Scientist: This site on bacterial elongation factor P mixes aromatic rings, charged side chains and exposed backbone across strands and loops. A helical minibinder has to cover the greasy parts while finding partners for the polar groups it buries.

The target is: MLSHTDLKRGVKFIFQGQPYEVLESSLVFKGRGRSVLQTKIKNLITGNVISRTFHQGEEFEEADIEKKELKFLYSHRDNFVFCEPENPAKRINLNSQKIGSQAQFLKPNLIVEGLVFEGKIINVELPIKVHLKVVESPPGIRAGRAEAGTKQVTLETGAKINVPLFVKEGDIIEVNTQTGEYVRRIETS

The starting binder, 64 residues long, is: DDKKVMKGFERIYMIQFEVENPDLQKFVEKYMPKAQRMNNQGADDEELIKAFKEYFKEIKKALQ

Folding the sequences together gives this model.
Amino acid sequence: MLSHTDLKRGVKFIFQGQPYEVLESSLVFKGRGRSVLQTKIKNLITGNVISRTFHQGEEFEEADIEKKELKFLYSHRDNFVFCEPENPAKRINLNSQKIGSQAQFLKPNLIVEGLVFEGKIINVELPIKVHLKVVESPPGIRAGRAEAGTKQVTLETGAKINVPLFVKEGDIIEVNTQTGEYVRRIETS
Amino acid sequence: DDKKVMKGFERIYMIQFEVENPDLQKFVEKYMPKAQRMNNQGADDEELIKAFKEYFKEIKKALQ
């Protein structure tokens, strides 16, 4: 049994009979020993993200999720195709809505965790950090300092993210797949 | 058109299993990411099908 304070980012729990994952949580104290938890949670079956406030005294069961390695092959439109790494003929298709924004960081042959609930693969979970090559990077020159010393680059997957100005085309960078943010440069071209 | 694009991706991926040929593996490693990036950046089906035709011409050339 989980309390409302146990619902931290990455925790998978049962809500309204379905498996959810906590994407964000913030504990707010209301005084007199009371607290509420403000969350964003994702339905792992449908991919829907909702905001929910949970109160002190609410209890939850952990979702019984098994994990299975899958390999990403390719995607087109909203269809994402994976296989079992040891048996490429065994294909698993997932809709982009289920995967959510992490999908933009899937590159061919990336190993991910397939999330198994009640004997079925219902979703995938990317590694928290992935290494991706920058394929387009504008010059780092700014006239007058902008609010952020960052620029938008294009990654090998086609994803566009903000990075420090020193990042250049050909660099390999580390990206946090849960936040969509630059972490650090791994290699320079 | 959608079905043709999916077949193009499948063909590129499956090439690596047809022959133990390092040049075919290099082909997959070169062109699968390019095609996937085109798709993710909003290329329409006509653009993708044209790219696949060009990629497979390069495969035929490499196998000679």
């Amino acid at each position: 049994m989980l309390s409302h304070t146990d619902l931290k980012r990455g925790v998978k729990f049962i809500f309204q009979g379905q498996p959810y994952e906590v994407l964000e949580s913030s504990l707010v104290f209301k005084g007199r020993g009371r607290s509420v938890l403000q969350t964003k949670i994702k339905n792992l079956i449908t991919g829907n993200v909702i905001s929910r406030t949970f109160h002190q005294g609410e209890e939850f069961e952990e979702a019984d999720i098994e994990k299975k390695e899958l390999k990403f092959l390719y995607s087109h439109r909203d269809n994402f195709v994976f296989c079992e790494p040891e048996n490429p003929a065994k294909r698993i298709n997932l809709n982009s809505q289920k995967i959510g924004s992490q999908a933009q960081f899937l590159k061919p042959n990336l190993i991910v965790e397939g999330l198994v609930f009640e004997g079925k693969i219902i979703n995938v979970e990317l590694p928290i950090k992935v290494h991706l090559k920058v394929v387009e990077s504008p010059p780092g020159i700014r006239a007058g300092r902008a609010e952020a010393g960052t620029k938008q680059v294009t990654l090998e997957t086609g994803a566009k993210i903000n990075v420090p100005l020193f990042v250049k085309e050909g660099d390999i960078i580390e990206v946090n797949t849960q936040t969509g943010e630059y972490v650090r440069r791994i290699e320079t071209s | 058109d959608d079905k043709k694009v999916m077949k193009g991706f499948e063909r590129i991926y499956m090439i690596q299993f047809e022959v133990e040929n390092p040049d075919l593996q290099k082909f997959v490693e070169k062109y699968m990411p390019k095609a996937q990036r085109m798709n993710n950046q909003g290329a329409d089906d006509e653009e993708l099908i044209k790219a696949f035709k060009e990629y497979f011409k390069e495969i035929k050339k490499a196998l000679q």

Colleague: The structures and binding effects here are all computed estimates, which only experiments could confirm. Each mutant is compared with the parent sequence, the best binder design so far.

Scientist: What does N40Q do, in helix 2?

Colleague: It is a poorer predicted binder. N40 hydrogen-bonds to the backbone of the target's T157, whereas glutamine only rests against that residue. The extra methylene probably puts the amide out of register.

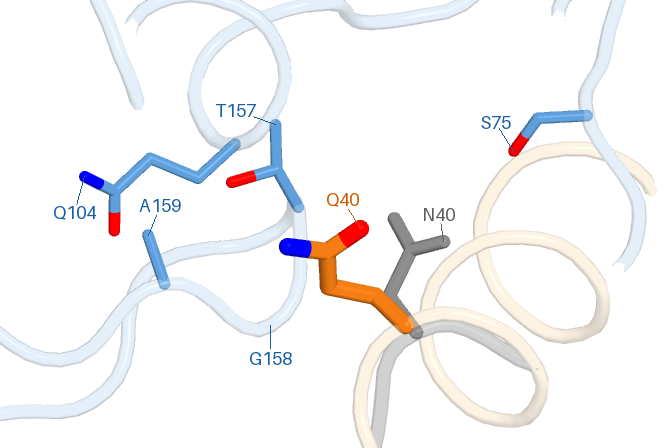
N40Q near target S75, Q104, T157 and G158, with the old side chain gray, the new one orange and target residues blue. Each close-up shows one of several predicted models, with close polar atoms joined by dashes; the discussion ignores those that don't recur across predictions.

Scientist: And M6E, in helix 1?

Colleague: Computed binding goes up sharply. Methionine lies against the target's Y74. Glutamate keeps that contact, reaches H76 and hydrogen-bonds to N79, although binder D2 loses its bond to H76. A polar tip seems to suit this spot. M6E enters the parent sequence.

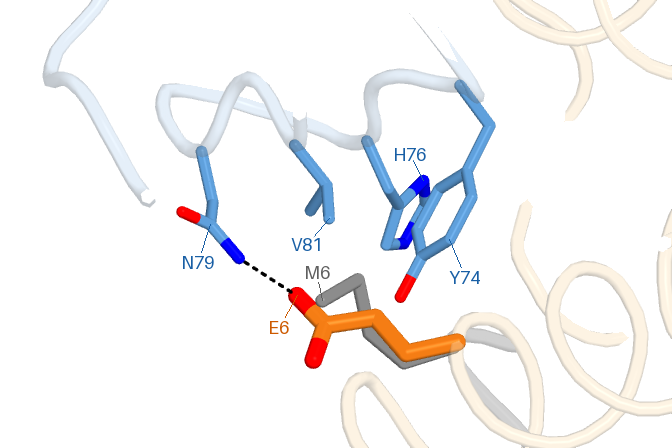
M6E beside target Y74, H76 and N79.

Scientist: What about E54Q, in helix 3?

Colleague: Predicted binding is essentially unchanged. Neither side chain makes lasting contact with the target, so the charge appears to matter little. E54 stays.

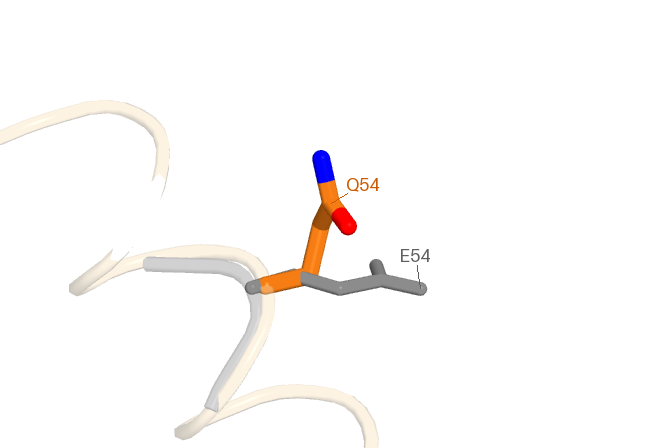
E54Q, with no target residue close enough to draw.

Scientist: How does F9M+E29Y+P33V fare?

Colleague: It is predicted to boost binding. M9 covers the target's Y74, as phenylalanine does. E29 has no stable partner, but tyrosine lies against target P108 and N109 and hydrogen-bonds to the P108 backbone. V33 meets target P108 and E156, which proline only grazes, and binder Q16 gains a bond to N109. Fuller coverage of the P108 loop may explain the gain, though no edit is isolated. All three join the parent sequence.

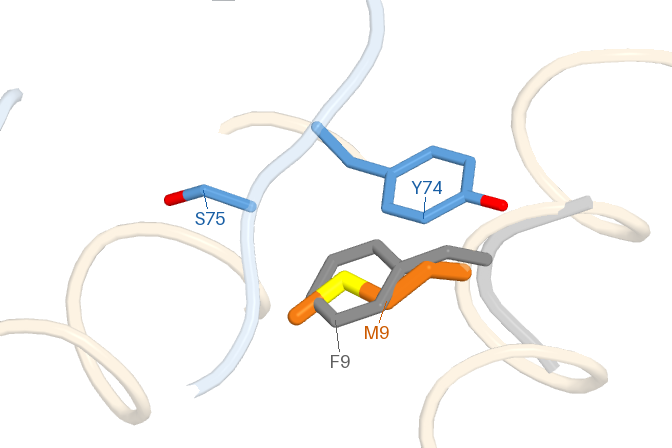
F9M beside target Y74 and S75.

Scientist: What happens with Q36L+R37T+L48Q?

Colleague: The model makes it far less likely to bind. Q36 hydrogen-bonds to the side chain and backbone of target S75; leucine cannot, and settles against F72, P108 and T157. T37 keeps arginine's bond to the target's E156 backbone but loses its spread over V135 through G158. Residue 48 only skims target H76 either way. The losses at 36 and 37 are plausible causes, but cannot be separated.

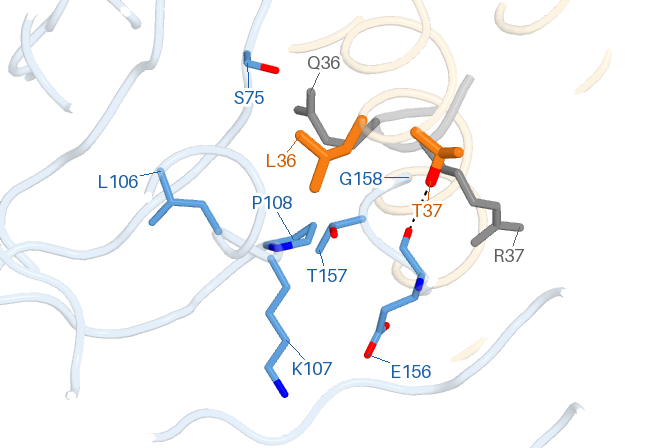
Q36L and R37T near target S75, P108, E156 and T157.

Scientist: And Q16D+Y29R+N39Y?

Colleague: Computed binding drops steeply, and no reliable bound arrangement emerges. In the parent sequence, Q16 bonds to target N109, Y29 to the P108 backbone, and N39 to H76 and the S75 backbone. All these links are put at risk together, so no single edit can be blamed.

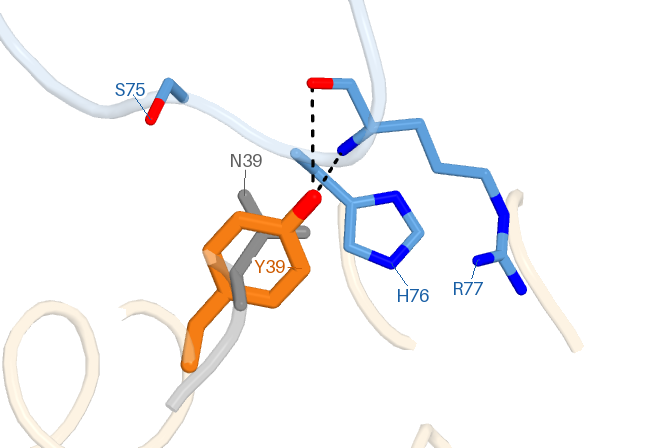
N39Y near target S75, H76 and R77.

Scientist: What does N40Q do in the current parent sequence?

Colleague: It is inferior by the score here too. Glutamine touches target Q104, T157 and G158, but again gives up the T157 backbone bond. Broader contact apparently does not replace a well-placed amide.

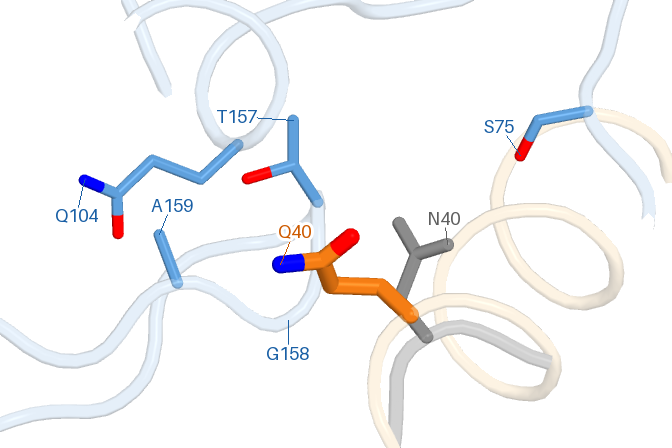
N40Q near target Q104, T157 and G158.

Scientist: How about E6Y+E10Y+Y29R?

Colleague: That is a much poorer predicted binder. Y6 touches target Y74, H76 and N79, trading the N79 hydrogen bond for one to the H76 backbone. Y10 bonds to target R91, but cannot keep glutamate's salt bridge and drops the Y74 bond. R29 leaves target P108 and hardly reaches N109. The edits remove two acids and add a base, which may suit this arginine-bearing site badly.

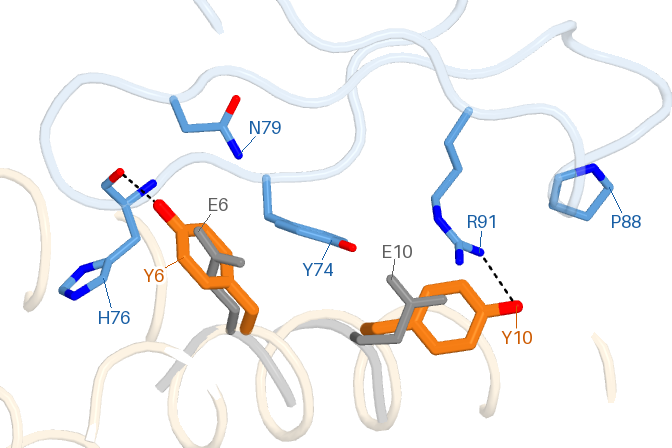
E6Y and E10Y beside target Y74, H76, N79 and R91.

Scientist: What does M32F do, in helix 2?

Colleague: It is predicted to diminish binding greatly. Methionine rests on target P108, and phenylalanine adds L73 and Y74. Meanwhile, binder F17, Y29 and V33 lose touch with target P88, N109 and E156, respectively. The rigid ring may wedge its neighbors away.

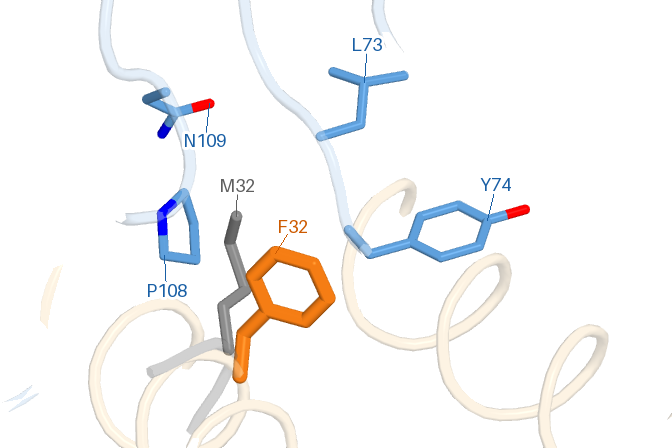
M32F among target L73, Y74, P108 and N109.

Scientist: And V5T, in helix 1?

Colleague: Computed binding holds about level. Threonine keeps valine's contact with target H76 and adds a hydrogen bond, while binder E10 loses its bond to target Y74. The changes may offset each other. V5 remains.

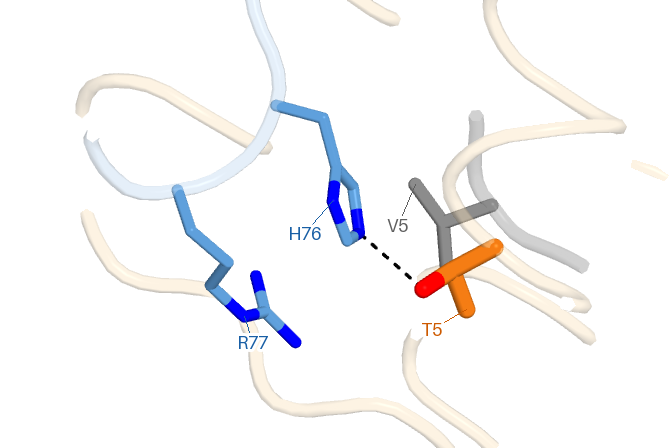
V5T beside target H76 and R77.

Scientist: What about M32Y?

Colleague: By the model, it is much less likely to bind, with no dependable placement on the target. Both aromatic replacements suggest that the space beside target P108 suits a slimmer, flexible chain.

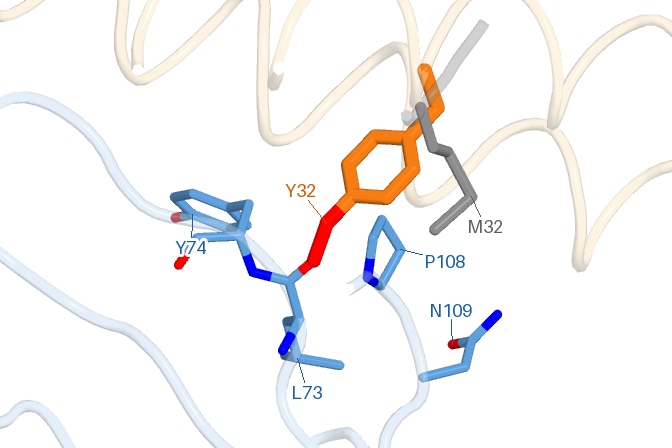
M32Y near target L73, Y74, P108 and N109.

Scientist: How does L48K fare, in helix 3?

Colleague: Computed binding goes down. Leucine only brushes target H76, while lysine hydrogen-bonds to it. However, binder E6 loses its bond to target N79, and Y29 its bond to the P108 backbone. A positive charge near target R77 may also be unwelcome.

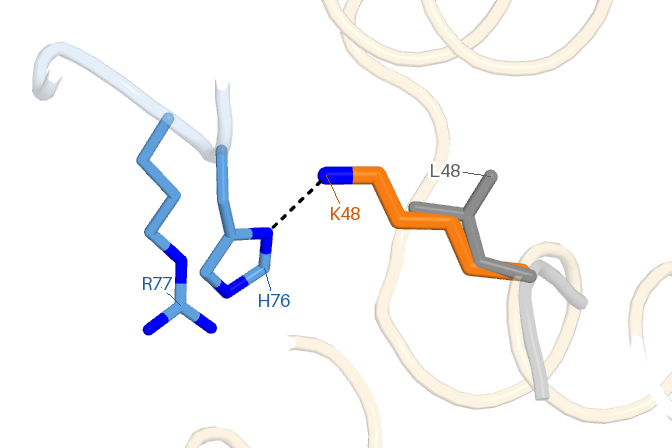
L48K near target H76 and R77.

Scientist: And Q36E?

Colleague: This mutant is a poorer predicted binder. Glutamate keeps the bonds to target S75 and adds contact with F72 and P108, so its own contacts do not explain the drop. Burying a charge there could be costly, and binder N39 and E6 lose their bonds to target H76 and N79.

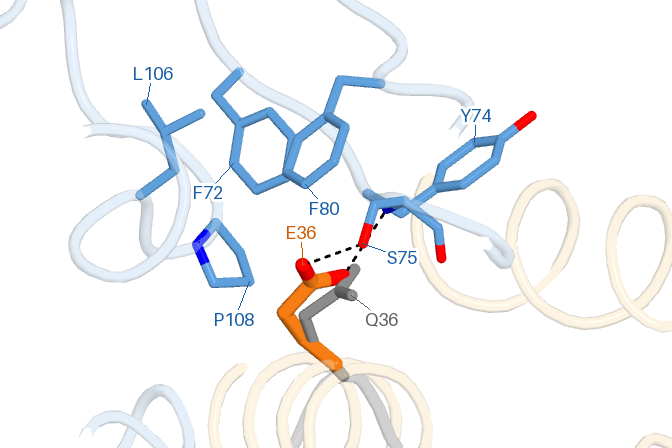
Q36E among target F72, Y74, S75 and P108.

Scientist: What does E10D do, in helix 1?

Colleague: It is superior by the score. Aspartate keeps the contact and hydrogen bond with target Y74 and the salt bridge to R91, and binder M14 now meets target P88. The shorter acid may let the helix sit closer, or lose less freedom on binding. E10D joins the parent sequence.

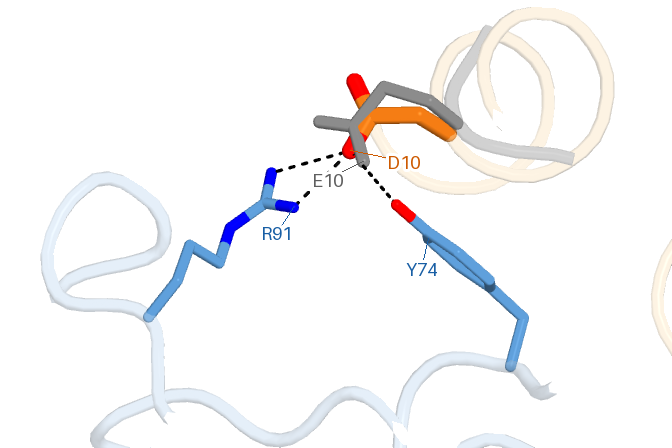
E10D beside target Y74 and R91.

Scientist: What about F17I+R37E+N40H?

Colleague: Predicted binding falls heavily, and the model finds no convincing complex. The edits replace the ring on target P88, the arginine bonded to the E156 backbone and the amide bonded to the T157 backbone. An acid near target E156 could be repelled, but the shares of blame are unknown.

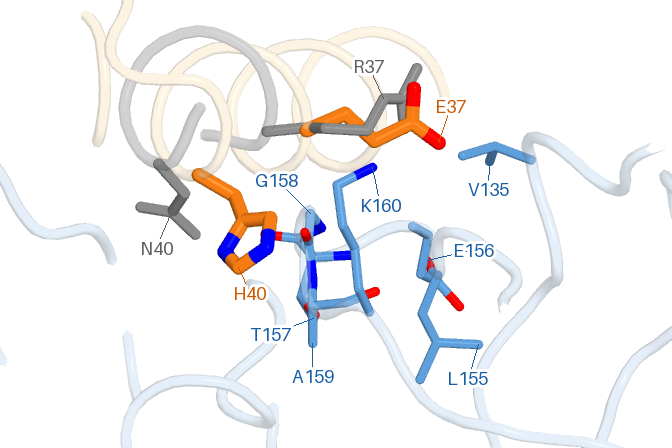
R37E and N40H laid onto the parent's pose near target V135, E156, T157 and G158.

Scientist: And R37P alone?

Colleague: It is far less likely to bind by the model, again without a trustworthy pose. Proline cannot reproduce arginine's reach across target V135, E156, T157 and G158. It also lacks a backbone NH and may distort helix 2.

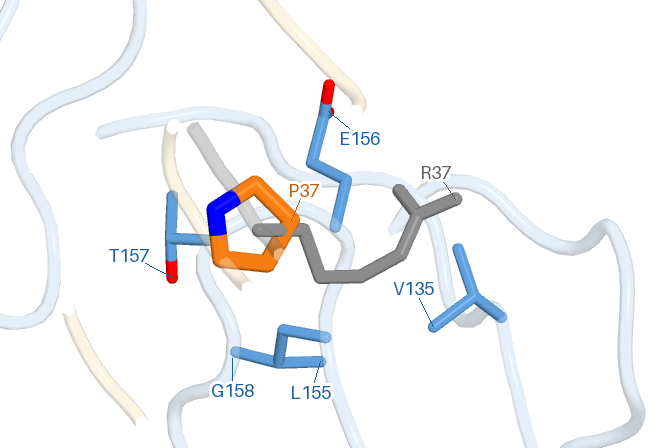
R37P near target V135, E156, T157 and G158.

Scientist: How does D2N+V5L+F17H fare?

Colleague: It is predicted to diminish binding substantially. N2 bonds to target H76 in place of aspartate's salt bridge to R77. L5 still touches target H76 and H17 still touches P88, but binder E6 and M14 lose those same respective contacts. The missing charge pair is a plausible contributor, though it is not isolated.

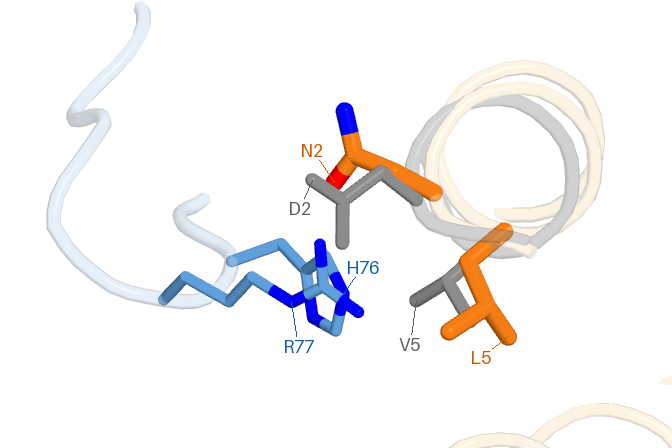
D2N and V5L beside target H76 and R77.

Scientist: What happens with Y13F+V33T+Q36R?

Colleague: The mutant is far inferior by the score. Without its hydroxyl, F13 loses the bond to target K71. T33 shifts from target P108 to E156. R36 keeps a bond to target S75 but reaches toward F80 and the A103 and L106 backbones, abandoning the S75 backbone. Binder Y29 and N39 lose backbone bonds too, suggesting that helix 2 is displaced.

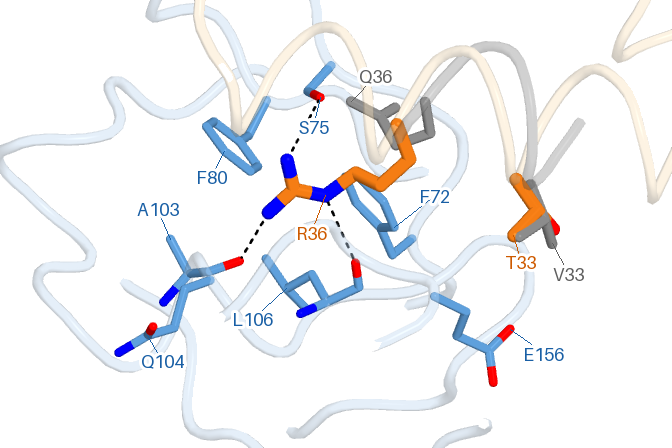
Q36R and V33T near target F72, S75, F80, A103, L106 and E156.

Scientist: Which design comes out best overall?

Colleague: The one carrying M6E+F9M+E10D+E29Y+P33V. It is a far better predicted binder than the start, with a confidently modelled interface.

Its sequence is: DDKKVEKGMDRIYMIQFEVENPDLQKFVYKYMVKAQRMNNQGADDEELIKAFKEYFKEIKKALQ

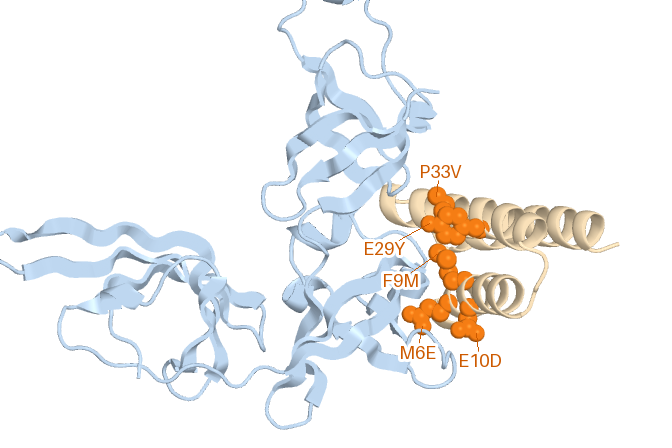
The final complex, with the target pale blue, the binder pale orange and side chains that differ from the start as orange spheres.

Scientist: So what does this target want from a binder?

Colleague: The predictions favor acids along its polar edge: binder E6 toward target N79, the short D10 toward R91, and D2 and D45 toward R77. Binder M9, Y13, M14 and F17 cover the target's Y74, L73 and P88, while Y29, a flexible M32 and V33 surround P108. Neutral amides at binder 36, 39 and 40 engage the target's S75 and T157 backbones, and the long R37 spans the E156 loop. Support is firmest at 6, 10, 32, 36, 37 and 40, where single edits change the outcome.

The predictions argue against aromatic rings at binder 32, charge at 36, proline at 37, a longer amide at 40 and lysine at 48. Added contacts often come with poorer predicted binding when they cost existing hydrogen bonds or disturb neighboring side chains.